Scientist: The target is small ribosomal subunit protein bS6 from Candidatus Cloacimonadota: MRAYESLIIFDPSCSNDDVEQEINKLTEIVTNEKGKVIEVNRWGKKKLSFRINKKNMGNFVAFQFFLLPEKIGAFKEYFKFNDMVLRNNLMRVEIEIEIPYDSYEDEIEGEKHE

The starting design is a 77-residue minibinder: QRRKYLERLRRMIRLYAALAGKGSSFEYMAKQFIKFLRKMGVSDEEMLRVAKRAYDNFLDEEDREAIKKLIEALESQ

Predicted starting complex, target first:
């Protein structure tokens, strides 16, 4: 098992319910491949510094999970045909990825909460 | 403090990589991102340290290329 994080930027026209359904799909992909979801951070809609597909906002989710390295292809398949996703990335992360930093968010993210 | 600061920086660099994207000038975007982080009080040394680790951990070449351009911009100064 290895820890991964995917930062996913959804189309801002997607409802909160749409985003939650997609998070559930990603969770099922991970659990069906015997992985485990560590944490899902819903950063919310944010203005983009660079435009993507003529959009100036995106809805951000950080999705952290355990998965066998040989199963990461199954996770990536989700992104091949999903028009709701403007952009994503995927990186290996160290264990203990949780972020119990309640006050630090107010400095840099600058808005209500992430 | 130091842990919270580093996690914020890692988060910003991950965001940069996602937004830098395909088809844009990575060099221009790297320079703009460096200016942004400097305004926030991040030293070039810290940016470089965190960016090099992120480069090693990204799985996709497009993300690695974006981070590589960030590293190159930092080292050329």

How does it sit?

Colleague: Its first helix lies across the target's sheet, with binder L15 against target L7 and F60, and binder L19 against target L48. Further along, binder N57 and L59 form backbone hydrogen bonds with target R92 and L90. All structures here are computed, and each mutation's effect is judged from a model's rating of the interface, without measurement. The best design so far serves as the template for each step.

Scientist: What does A20D do to the binder?

Colleague: It ranks better and becomes the template. Alanine in this loop only grazes target R87. In a shifted pose, aspartate hydrogen-bonds to target S49 and the F50 backbone and forms a salt bridge with R51, so an acid seems to suit this target loop. Binder L19 also gains contact with target I9 and R87.

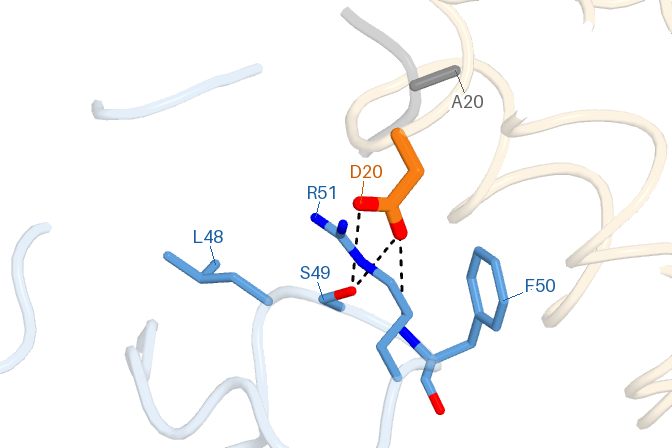
A20D near target S49, F50 and R51, with the old side chain gray, the new one orange and target residues blue. Only one of the repeated predictions is pictured each time, with dashes for its possible hydrogen bonds; a bond that most other predictions lack is treated as absent in the text.

Scientist: And L19K, in the first helix?

Colleague: Predicted affinity falls. Leucine nestles against target I9, L48 and R87, whereas lysine touches only F50. A positive charge probably fits poorly in that partly greasy site beside an arginine.

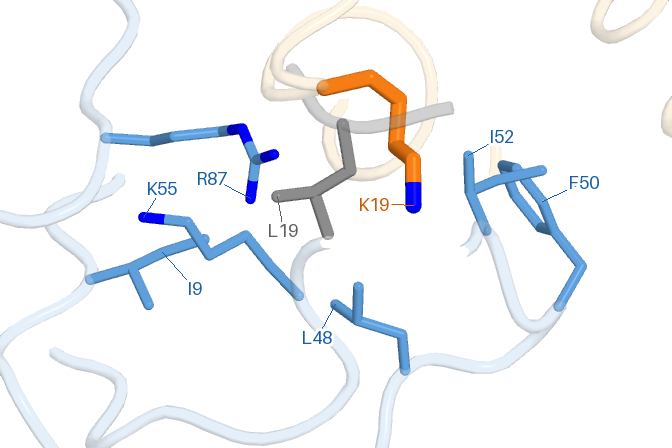
L19K with target I9, L48, F50 and R87.

Scientist: What about L19Q?

Colleague: It underperforms in silico. Glutamine keeps target L48, touches F50 and hydrogen-bonds to the S49 backbone, but leaves I9 and R87 as the pose shifts. On this template, the new bond apparently does not repay the lost packing.

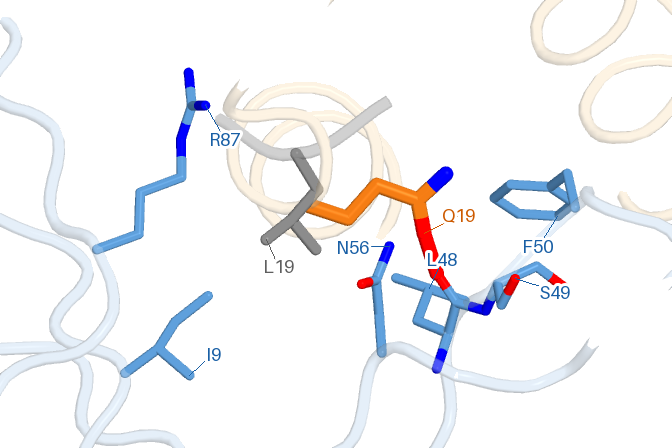
L19Q with target I9, L48, S49, F50 and R87.

Scientist: How does N57D, in the third helix, fare?

Colleague: It ranks far worse. Asparagine rests against target R92 and pairs with its backbone. With aspartate the model cannot place the binder reliably, so there are no new contacts to interpret.

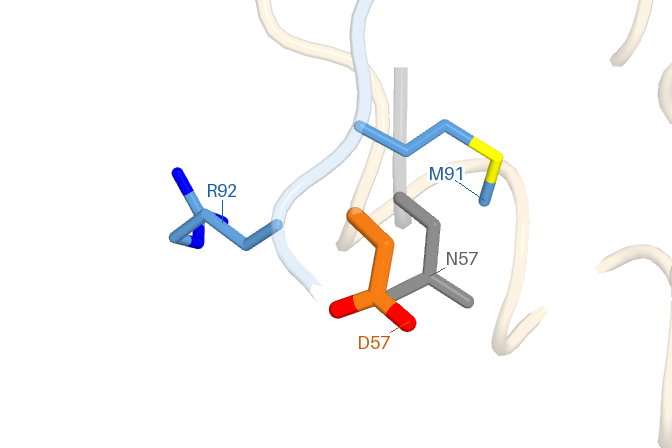
N57D beside target M91 and R92.

Scientist: And L59A, in the following loop?

Colleague: Predicted affinity falls sharply, and the binding mode becomes uncertain. Leucine fits among target Y4, L90, M91 and R92, and alanine is probably too small to fill that space.

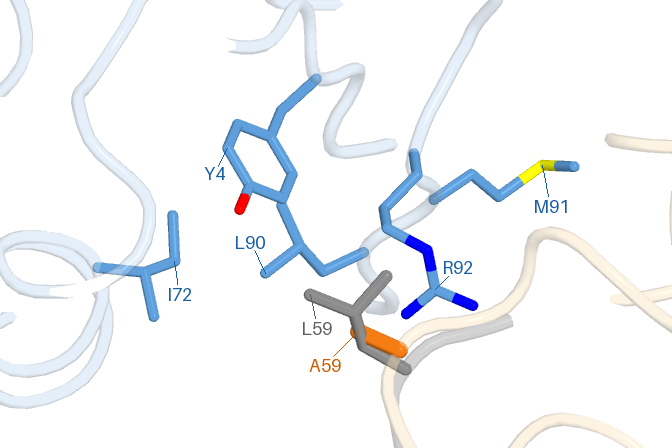
L59A among target Y4, I72, L90, M91 and R92.

Scientist: What happens with N57H?

Colleague: It is predicted to be very harmful, leaving no trustworthy pose. Histidine may disturb the backbone pairing with target R92, though that is conjecture.

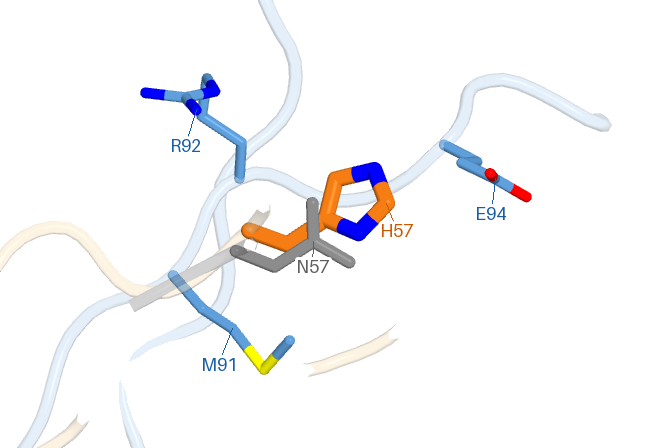
N57H near target M91, R92 and E94.

Scientist: How about Y16M with L59S?

Colleague: The pair ranks far worse, with no dependable placement. In the template, binder Y16 touches target F50. Losing the leucine could be enough, given L59A, but this step cannot separate the mutations.

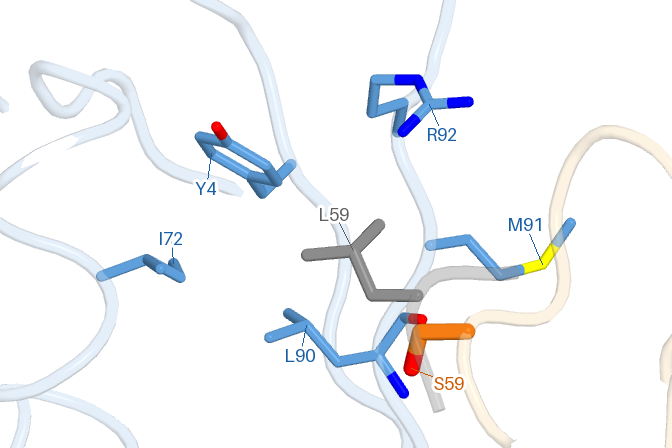
L59S, overlaid on the earlier pose, with target Y4, L90, M91 and R92.

Scientist: And D20A with G23N?

Colleague: Together they underperform in silico. Alanine gives up the bonds to target S49, F50 and R51, while asparagine merely brushes F50 where glycine had no stable contact. That agrees with the earlier benefit of aspartate, although G23N may contribute.

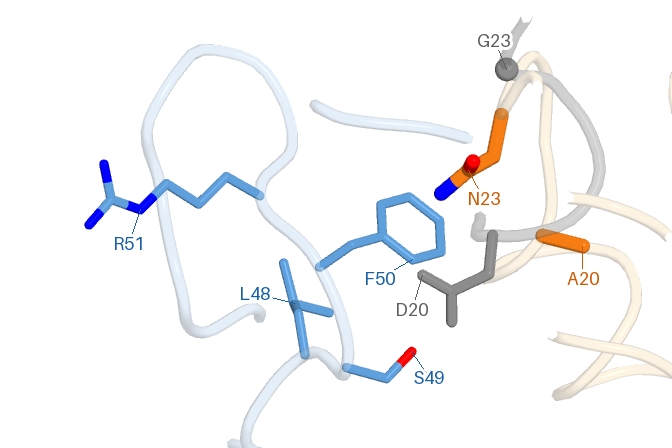
D20A and G23N with target L48, S49, F50 and R51.

Scientist: What of F33Y with L59H?

Colleague: Predicted affinity drops steeply, and the model settles on no convincing pose. Binder F33, in the second helix, lies against target F50 in the template. Polar histidine may be ill suited to the leucine's site, but either mutation could be responsible.

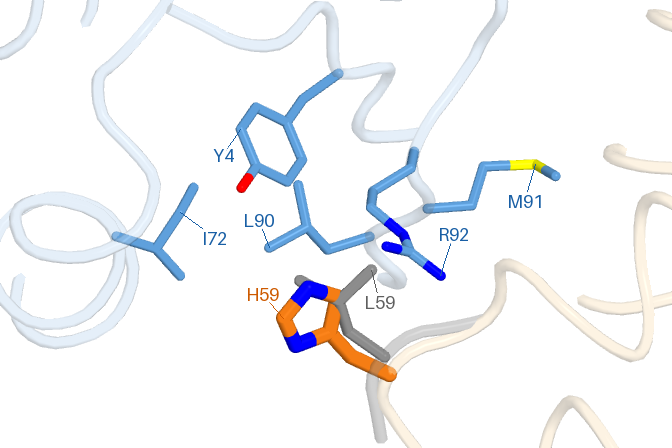
L59H among target Y4, L90, M91 and R92.

Scientist: And L59M with D60E?

Colleague: This ranks worse. Methionine keeps the leucine's partners, and glutamate keeps the salt bridge to target K76 while also leaning against it. The contacts do not explain the decline, though both side chains are more flexible and may cost more to hold still.

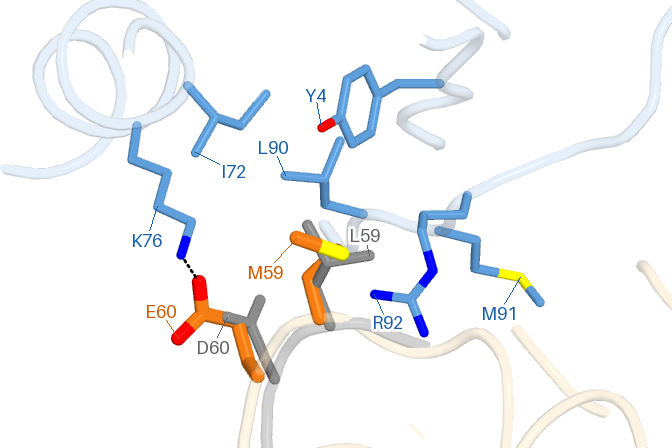
L59M and D60E with target Y4, K76, L90, M91 and R92.

Scientist: What does D20F do?

Colleague: It is predicted to be harmful. The ring meets target F50 in a shifted pose, but the hydrogen bonds and the R51 salt bridge vanish, as does the bridge from binder R53 to target E94. Hydrophobic contact seems a poor substitute here.

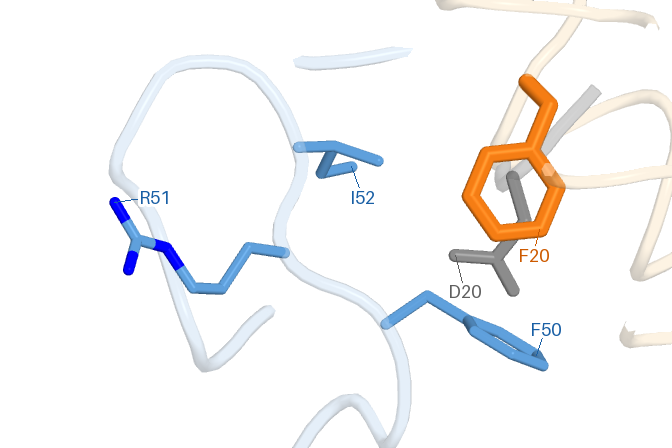
D20F with target F50, R51 and I52, the old binder overlaid on the new pose.

Scientist: And R14A with L19Q?

Colleague: The combination outperforms in silico and becomes the template. Alanine loses the arginine's salt bridge to target E5 and contact with M91, but keeps L7 and the backbone hydrogen bond to N89. Glutamine touches target L48 and F60 and bonds to the S49 backbone. The pose shifts, with binder R10 now pairing with target E5 and binder R3 with target E96.

Since L19Q alone ranks worse, R14A appears to tip the balance, perhaps by letting the helix settle differently. Whether it would help alone is unknown.

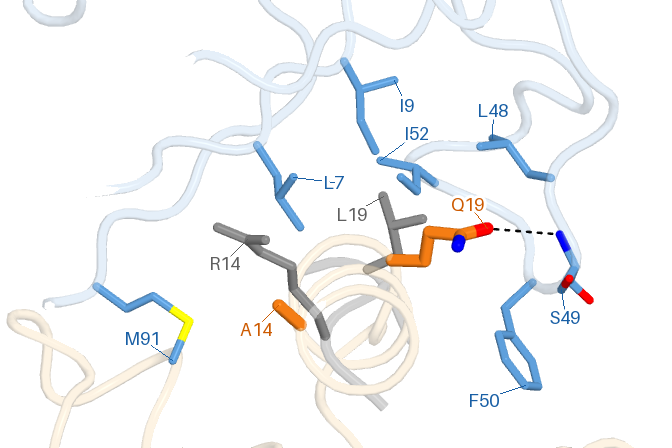
R14A and L19Q with target L7, I9, L48, S49 and M91.

Scientist: What about A18V, on the same helix?

Colleague: Predicted affinity rises sharply, making this the template. Alanine offers just a backbone hydrogen bond to target R87, whereas valine sits against I9, R87, N88 and N89, plausibly filling a gap over the sheet. Binder R11 also gains a hydrogen bond to target N41, and binder S25 and M29 reach target F50 and S49, respectively.

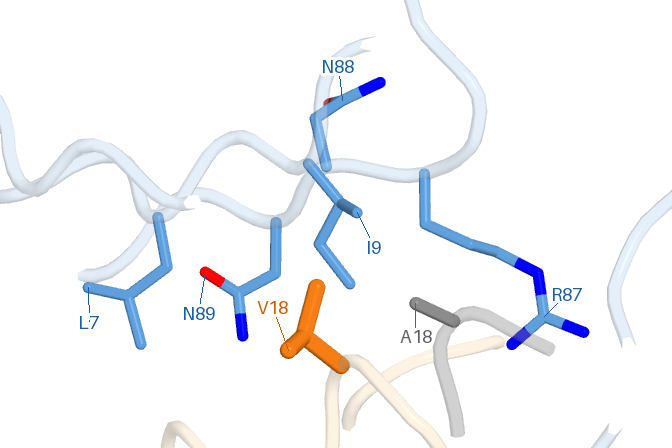
A18V with target I9, R87, N88 and N89.

Scientist: And G21A, in the adjoining loop?

Colleague: It is predicted to be harmless but no help, so the template stays. Glycine skims target F50, and alanine has no lasting partner. Those S25 and M29 contacts disappear, suggesting they count for little.

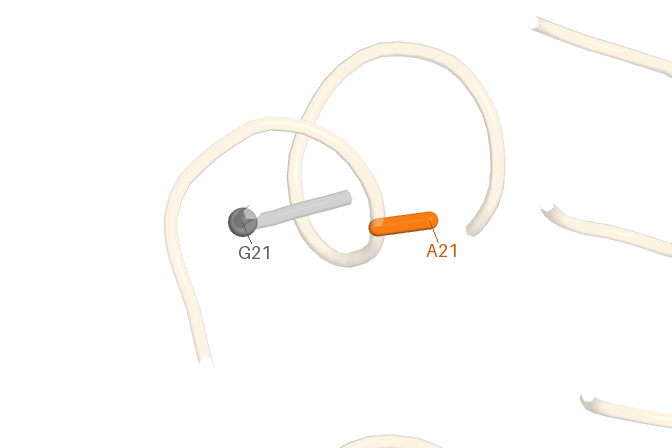
G21A, with the old binder overlaid on the new pose and no target residue near enough to draw.

Scientist: How does N57D fare on this template?

Colleague: It ranks far worse. Aspartate retains the contact and backbone pairing with target R92, so local contacts do not explain the loss. Elsewhere, binder R10 loses target E5 and V93, and binder R64 comes close to the like-charged R92.

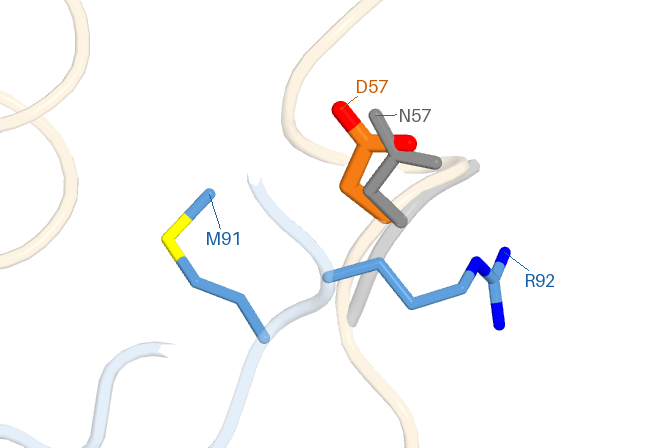
N57D with target M91 and R92.

Scientist: And G21A together with N57D?

Colleague: They underperform by a wide margin in silico. A21 has no stable contact, and D57 adds a salt bridge with target R92, while binder R10 again loses target E5. The single mutations point to N57D as the cause, despite that attractive charge pair.

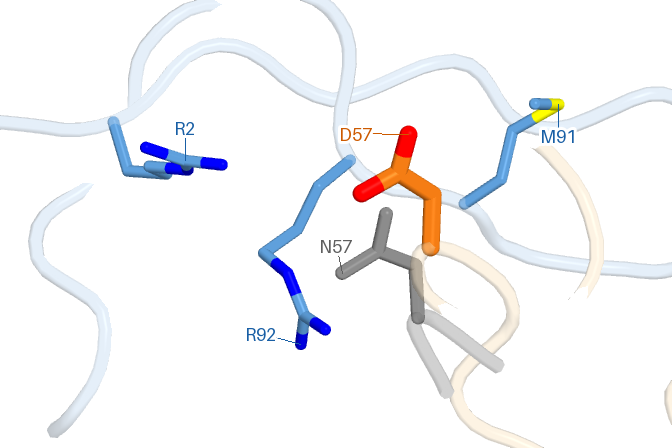
N57D near target R2, M91 and R92.

Scientist: Which design comes out best?

Colleague: The one carrying R14A, A18V, L19Q and A20D. It ranks far better than the start, with a confidently predicted interface: QRRKYLERLRRMIALYAVQDGKGSSFEYMAKQFIKFLRKMGVSDEEMLRVAKRAYDNFLDEEDREAIKKLIEALESQ

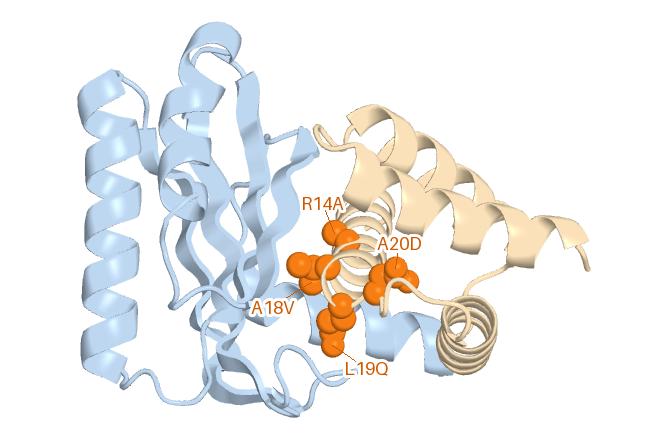
The final complex, with the target pale blue, the binder pale orange and side chains differing from the start as orange spheres.

Scientist: So what does this target want from a binder?

Colleague: The predictions favor a helix fitted closely to the sheet, with a small residue at binder position 14, L15 against target L7, W43 and F60, and valine at 18 beside target I9 and N89. Binder arginines meet the acidic target E5, E94 and E96. Glutamine at 19 bonds to target S49 but is favored only alongside A14. Aspartate is preferred at 20, although that evidence comes from earlier poses, and in the final one its backbone bonds to target R87.

Along target L90 to R92, the predictions favor keeping binder N57 and L59, with their backbone pairing and the leucine's hydrophobic fit, and D60 opposite target K76. They disfavor aspartate or histidine at 57, a small or polar residue at 59, lysine at 19 and phenylalanine at 20.